The target is a DUF3168 domain-containing protein, and the sequence used here may be just one domain of it. The binder, a nanobody, sits against a helix and the loop that follows it.

Target sequence: MNLSDVSGIVYNRVLANLPVEITPDRFVIASGGLPDDTTEKPGLILTHNPGPWAITTLGGEGVCRRRLRTGNVFLQVRTPAQYGMDTLSIDIADRLARLFEGIWQDRPLIYTDVDVRYQGRDNSWFLTNTVITYEFEEIY

Starting nanobody: EVQLVESGGGLVQTGDSLRLSCAASGSLAEATVTAWFRQAPGKQRELVARVASSGETGYADFAKVRFTISRDTAKQTVYLQMSSLRPEDTAVYYCAVFIGAAQYWGQGTQVTVSS

Co-folded model of the target and the binder:
């Protein structure tokens, strides 16, 4: 498993359990941006922010070494502000967080924490993030 | 890669039923989500119905009562059963398959509902 696989693993888990308000064509990985944005439909954006790493083995033989990779995945929920409910973006983000709470994992990817962070209003959108902290061991 | 071909569209009268079919060239068992969308002239494309790999279904409000999505992975086919059709259901209907971040779309089939 490589650091570049993290976004796809998280994306697949969310897509398979997508909240009813988010249609699958409006769930994107951030590198491509969101599709044509009407202010009338909710959207979901996955952004991956790799974090620090640490060596977990001394690797004295030089054949296989292990390191612990960590980072965050952001699921940004955006809901139309014209319908007046910042609580909808928070509610959707909270339901997404439940997919990653407790002992949930997609081996070798382990979810170590999940948080919901309301970001406020950006003109046409209420924004709330589900922030997933992950770790995995990488053999290099 | 998956190629999708919709069929079953046509001209019908208000109150009629239609079943749309979507034949897939790949394995639908690999699909995370399979869905039907529609686009009426001058309007944005909108979700009609979806089915997840778990079998869980979701519907747009206009479709909840009148439409049913199903899939037959043995036949590599997804269906949209439409009943009690209305003139506002007139649109091009598209089949879509989502395998991870990859999206596959059919060319669409026209449904026209006359008064």
């Amino acid at each position: 498993m490589n650091l570049s696989d993290v976004s796809g693993i998280v994306y697949n888990r969310v897509l398979a359990n997508l909240p009813v308000e988010i249609t699958p064509d409006r769930f994107v990985i951030a590198s491509g941006g969101l599709p044509d944005d009407t202010t009338e439909k909710p959207g979901l954006i996955l952004t991956h922010n790799p974090g620090p790493w640490a060596i977990t083995t001394l690797g004295g033989e030089g054949v296989c070494r292990r390191r612990l990779r960590t980072g965050n995945v952001f699921l940004q929920v955006r809901t139309p502000a014209q319908y007046g409910m910042d609580t909808l973006s928070i509610d959707i983000a909270d339901r997404l967080a439940r997919l990653f709470e407790g002992i949930w994992q997609d081996r070798p990817l382990i979810y170590t924490d999940v948080d919901v962070r309301y970001q406020g209003r950006d003109n046409s959108w209420f924004l709330t993030n589900t922030v997933i902290t992950y770790e995995f061991e990488e053999i290099y | 890669e998956v190629q999708l071909v919709e069929s079953g569209g046509g001209l019908v009268q208000t109150g009629d039923s239609l079943r749309l079919s979507c034949a897939a060239s790949g394995s639908l068992a690999e699909a995370t989500v399979t869905a039907w969308f529609r686009q009426a002239p001058g309007k944005q494309r909108e979700l009609v119905a979806r089915v997840a790999s778990s079998g869980e279904t979701g519907y747009a409000d206009f479709a909840k009562v009148r439409f049913t999505i199903s899939r037959d992975t043995a036949k590599q086919t997804v269906y949209l059963q439409m009943s009690s059709l209305r003139p506002e259901d007139t649109a091009v209907y598209y089949c879509a398959v989502f395998i991870g971040a990859a999206q596959y779309w059919g060319q669409g089939t026209q449904v026209t509902v006359s008064s």

Residues are numbered sequentially along each chain, not by an antibody numbering scheme. All structures and outcomes here are model predictions, and none has been tested in the laboratory.

On the target's helix, L15 meets the binder's T32 and V33, A16 meets T32, and Y11 meets A101. Along the target's loop, the binder's R50 hydrogen-bonds to the backbone of L18, P19 and I22 and rests against P24, while its F98 lies on P24 and D25. The framework contributes too, with F37, Q44, R45 and L47 meeting the target's D25, T38, K41 and T23, respectively.

Each mutant is made from, and compared with, the best design so far, called the baseline.

## T32L

What does T32L, in CDR1, do to affinity for the target? It raises the predicted affinity.

The binder's threonine lies against the target's L15 and A16. Leucine keeps the contact with L15 and reaches N12 in place of A16. It is longer and has no hydroxyl, so it probably covers this partly nonpolar face of the helix better. T32L is carried into the baseline.

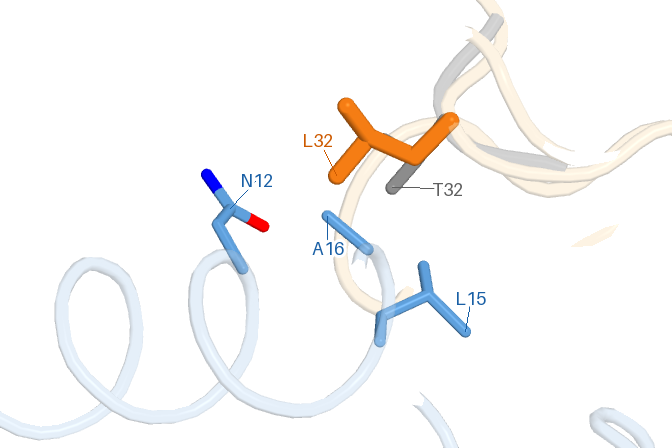
T32L beside the target's N12, L15 and A16, with the old side chain gray, the new one orange and target residues blue. Each close-up shows one of several predicted models, with close polar atoms joined by dashes; the text follows the consensus of the predictions, so the two can differ.

## F98L

How does F98L, in CDR3, affect the binder's affinity? Predicted affinity falls sharply.

The binder's phenylalanine rests on the target's P24 and D25. With leucine, the binder cannot be placed reliably, so there are no new contacts to read. A flat aromatic ring is a good partner for proline, and a smaller, branched side chain may fail to supply that surface even though it is hydrophobic. F98 stays.

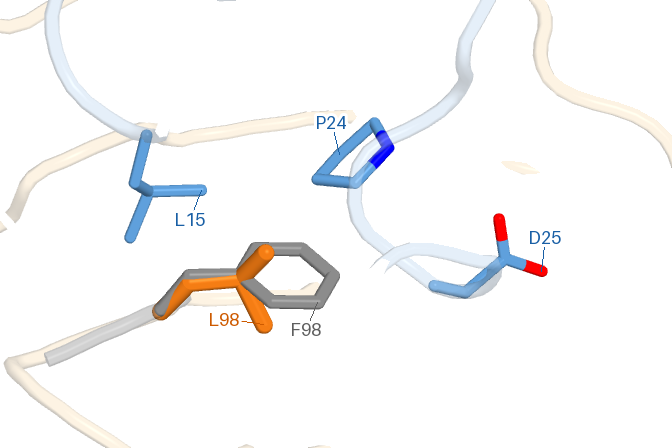
F98L laid onto the earlier design's pose, with the target's L15, P24 and D25.

## L32Q+F98Y

Would L32Q+F98Y bind the target better or worse than the baseline? Far worse, according to the prediction.

The binder's L32 had covered the target's N12 and L15, and its F98 had covered P24 and D25. The mutant has no trustworthy binding position. Both mutations add polar groups at contact sites, an amide in CDR1 and a hydroxyl in CDR3, and burying such groups without partners is costly. Either or both could be responsible, and neither is kept.

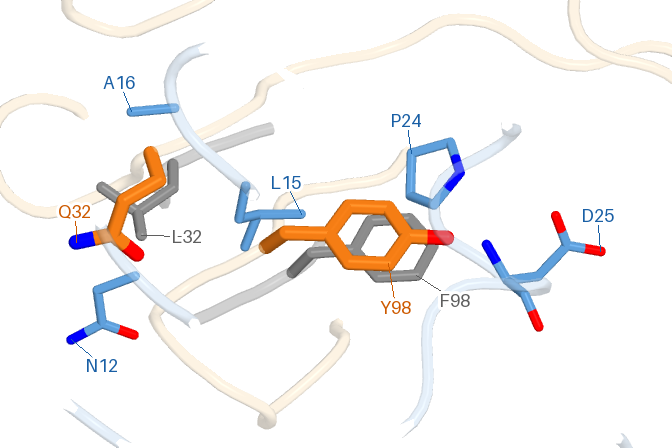
L32Q+F98Y with the target's N12, L15, A16, P24 and D25.

## R50H+G100N

Would R50H+G100N, which alters CDR2 and CDR3, be a step backward for this binder? Yes, predicted binding worsens greatly.

In the baseline, the binder's R50 hydrogen-bonds to the target's backbone at L18, P19 and I22, while its G100 only grazes Y11, N12 and L15. How the mutant would dock is left uncertain. Histidine lacks arginine's reach and has fewer hydrogen-bond donors, and asparagine adds bulk close to the helix. The two effects cannot be separated here, and the baseline stands.

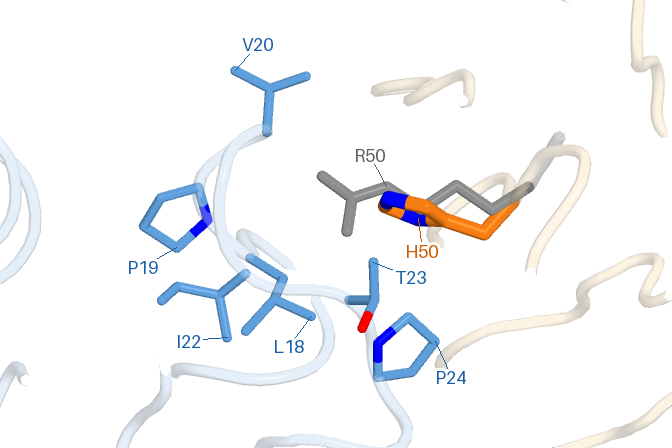
R50H with the target's loop residues L18, P19, V20, I22, T23 and P24.

## L32F

What happens to affinity with L32F in CDR1? It is predicted to drop a long way.

Phenylalanine touches the same target residues as leucine, N12 and L15. Elsewhere, the binder's R50 gains contact with L18 and its A52 with A16, but R50 loses its hydrogen bond to the backbone of I22. The larger, stiffer ring may shift the binder on the helix, although these modest changes do not fully explain so large a loss. L32 is retained.

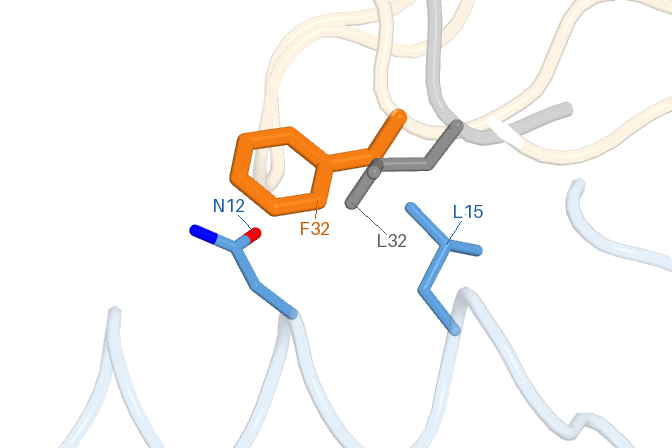
L32F next to the target's N12 and L15.

## L32F+A101V

What is the effect of pairing that CDR1 mutation with one in CDR3, as L32F+A101V? Predicted affinity decreases relative to the baseline.

The binder's F32 again meets the target's N12 and L15, with the same gains and loss at R50 and A52. At binder position 101, alanine touched only the target's Y11, whereas valine also reaches I29. The setback is smaller than with L32F alone, which suggests that valine recovers some ground through added hydrophobic contact. The pair is still dropped.

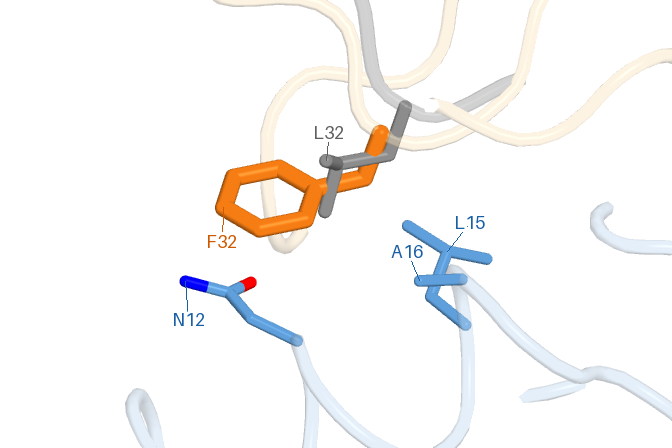
L32F in the double mutant, with the target's N12, L15 and A16.

## T34S+A101Y

Would T34S+A101Y, in CDR1 and CDR3, make a better or worse binder than the baseline? A better one, by prediction.

Neither threonine nor serine at binder position 34 holds a steady contact with the target. At 101, tyrosine extends alanine's contact with the target's Y11 to include G8 and I29, and hydrogen-bonds to the backbone of G8. The binder's F98 also picks up L15.

Glycine has no side chain, so G8 leaves room for a large ring to approach the helix backbone. That makes tyrosine the likelier source of the gain, but the mutations arrive together and an indirect effect of serine cannot be excluded. Both join T32L in the baseline.

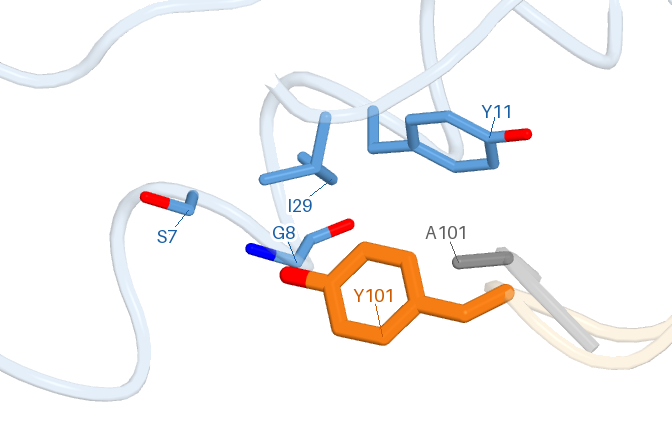
A101Y among the target's S7, G8, Y11 and I29.

## F98V

Would F98V, in CDR3, set this binder back? Yes, predicted binding becomes much weaker.

The binder's F98 now spans the target's L15, P24 and D25, linking helix and loop. With valine, no dependable arrangement of the complex emerges. Valine is shorter even than leucine and probably cannot bridge these residues, again suggesting that hydrophobicity alone is not enough here. The baseline keeps phenylalanine.

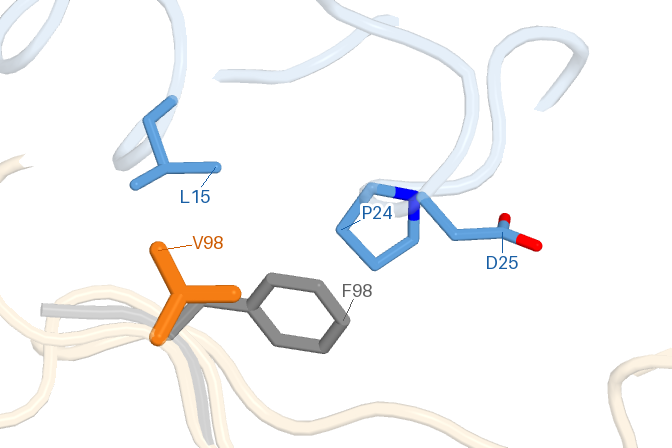
F98V superimposed on the earlier design's pose, with the target's L15, P24 and D25.

## F98W

What does F98W, at the same position, do to affinity? It lowers the predicted affinity greatly.

Tryptophan keeps all of phenylalanine's contacts, with the target's L15, P24 and D25, and the binder's A52 gains one with A16. The contacts therefore do not explain the loss. The double ring may be too bulky to sit comfortably. Taken with leucine and valine, it suggests a space closely matched to phenylalanine, which remains in place.

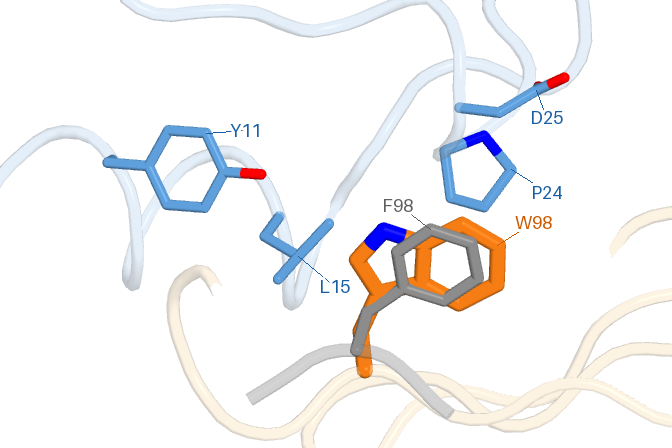
F98W with the target's Y11, L15, P24 and D25.

## Q103D

How does Q103D, in CDR3, change affinity for the target? Computed affinity decreases steeply.

The binder's glutamine only brushes the target's P24 and D25, and aspartate makes no lasting contact at all. The binder's R50 also loses contact with V20, and its F98 with L15. A plausible cause is repulsion between the new negative charge and the target's D25, showing how a residue at the rim could matter while hardly touching. Q103 stays.

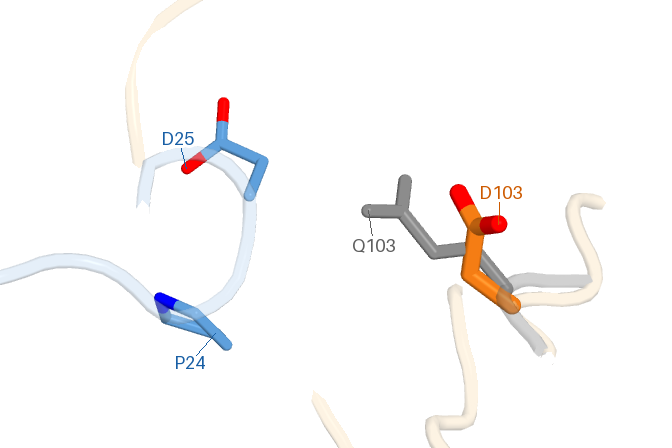
Q103D near the target's P24 and D25.

## R50W

Would the R50W mutant, altered in CDR2, bind better or worse than the baseline? It is expected to bind far worse.

Here the binder's arginine hydrogen-bonds to the target's backbone at L18, P19 and I22 and lies against L18 and V20. The tryptophan mutant finds no convincing position on the target. Its ring offers plenty of nonpolar surface but only one donor, and probably cannot replace a flexible side chain that serves several backbone carbonyls at once. The mutation is discarded.

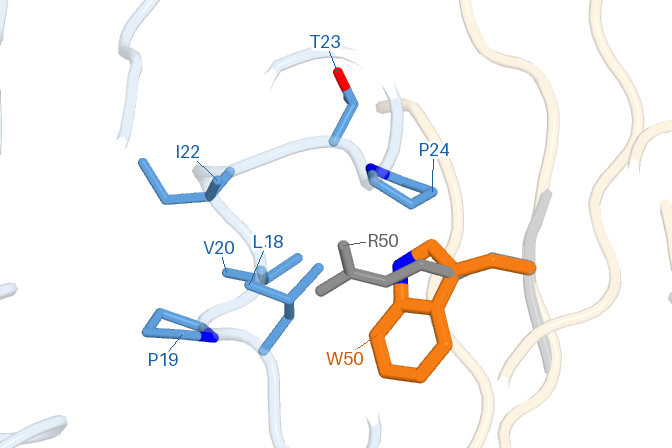
R50W placed on the earlier design's pose, with the target's L18, P19, V20, I22, T23 and P24.

## R50E

Would R50E, at the same site, be a step backward? Yes, and a large one in predicted binding.

Arginine's hydrogen bonds to the target's L18, P19 and I22 have no visible replacement, because this complex is also too uncertain to interpret. Glutamate reverses the charge and presents acceptors to backbone oxygens that need donors. This result, like those of the histidine and tryptophan mutants, fits a loop that prefers a long, positively charged donor. R50 is retained.

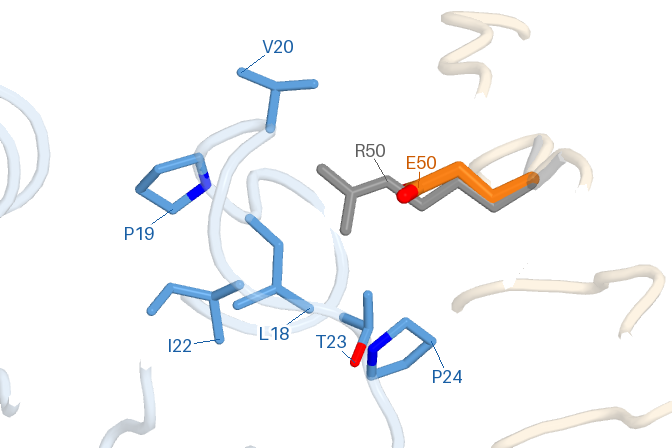
R50E overlaid on the earlier design's pose, with the target's L18, P19, V20, I22, T23 and P24.

## A52L

What does A52L, in CDR2, do to affinity for the target? It is predicted to raise it.

The binder's alanine scarcely reaches the target's A16, whereas leucine settles against N17 at the end of the helix. There are costs: the binder's R50 gives up its hydrogen bonds to P19 and I22, keeping the one to L18, and its F98 loses L15. The new packing apparently outweighs them, though the contacts alone would not foretell this. A52L enters the baseline.

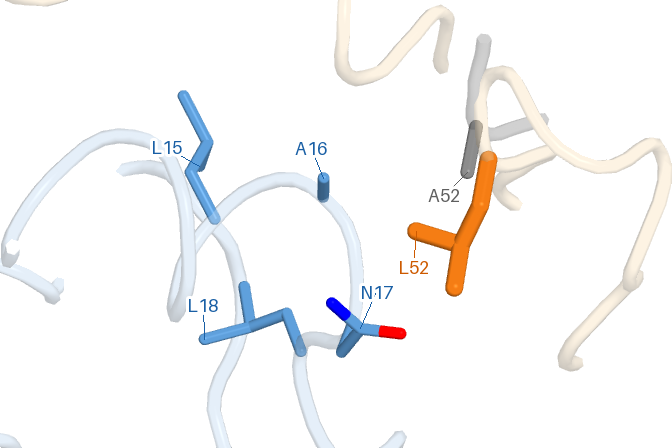
A52L beside the target's L15, A16, N17 and L18.

## G100E

What effect does G100E, in CDR3, have on affinity? Predicted affinity decreases.

The binder's glycine makes only glancing contact with the target's Y11, N12 and L15. Glutamate rests against N12 but gains no hydrogen bond. Holding a charge against the helix may cost more than that contact returns, or CDR3 may need glycine's flexibility. Both ideas also fit the earlier mutant containing G100N, though R50 changed there too. G100 stays.

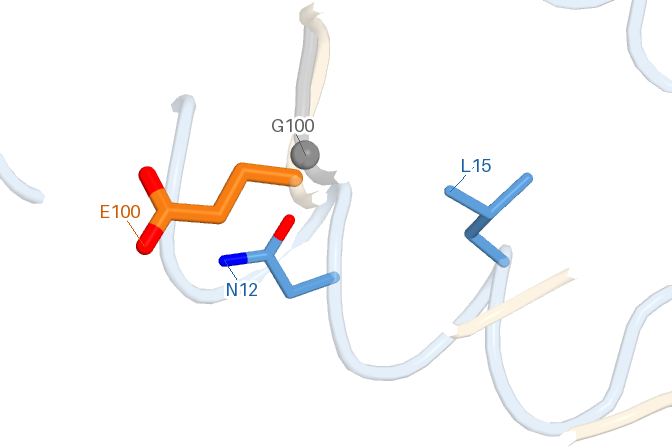
G100E with the target's N12 and L15.

## L52K

Would L52K, in CDR2, bind the target better or worse than the baseline? Much worse, the prediction says.

Lysine keeps leucine's contact with the target's N17, adds L18 and hydrogen-bonds to the L18 backbone. However, the binder's L32 loses A16, its R50 loses V20, and its Y101 loses the hydrogen bond to G8. A second positive side chain at L18 may compete with R50 and shift the binder, so that a local gain is paid for across the interface. L52 is kept.

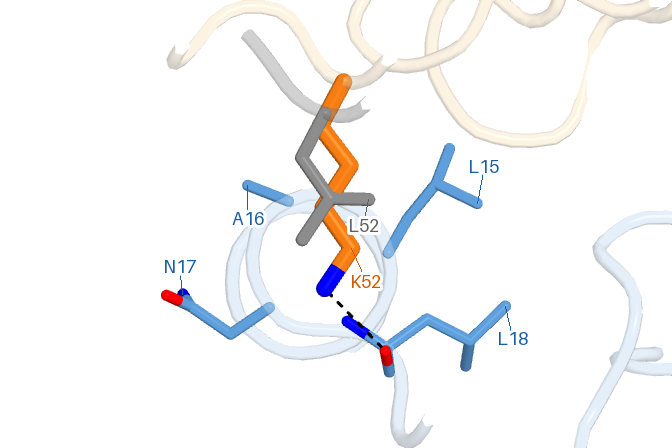
L52K with the target's L15, A16, N17 and L18.

## L52M

Would L52M, at the same position, be a step backward for this binder? Yes, predicted binding worsens, though less than with lysine.

Methionine touches the target's A16 and L18 as well as leucine's partner N17, while the binder's R50 again loses V20. Both methionine and lysine are long and flexible and extend to L18, where they may disturb R50. Compact leucine seems to fit better despite touching fewer residues, and it remains.

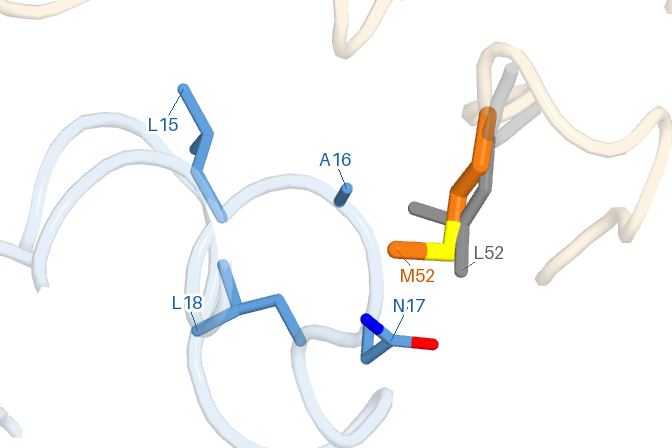
L52M with the target's L15, A16, N17 and L18.

## What this target wants

The best design overall is T32L+T34S+A52L+A101Y. It is predicted to bind far better than the starting nanobody, and its interface is modelled with confidence.

Final nanobody: EVQLVESGGGLVQTGDSLRLSCAASGSLAEALVSAWFRQAPGKQRELVARVLSSGETGYADFAKVRFTISRDTAKQTVYLQMSSLRPEDTAVYYCAVFIGYAQYWGQGTQVTVSS

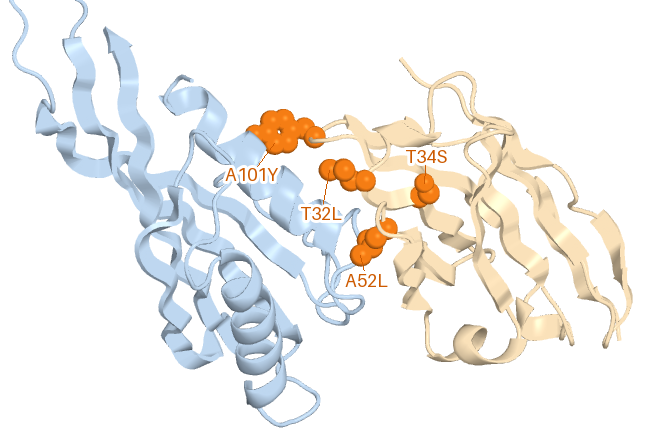
The whole final complex, with the target pale blue, the binder pale orange and the side chains that differ from the start shown as orange spheres.

The predictions favor two anchors on the target's loop. One is arginine at binder position 50, donating a hydrogen bond to the L18 backbone and lying against V20. The other is phenylalanine at 98, resting on P24 and D25. The binder's V33, F37, R45 and L47 supply further contacts, but they were never varied, so their preferences are unknown.

Along the target's helix, the predictions favor hydrophobic side chains of the right size: leucine at binder position 32 against N12, L15 and A16, and leucine at 52 against N17. Position 101 has room for a tyrosine that covers G8, Y11 and I29 and hydrogen-bonds to the G8 backbone, although its benefit is seen only together with T34S.

The predictions argue against replacing either anchor, against phenylalanine at 32, against long, flexible side chains at 52, and against acidic residues at 100 and 103. On this surface, they favor a side chain that fits its space over one that merely touches more of the target.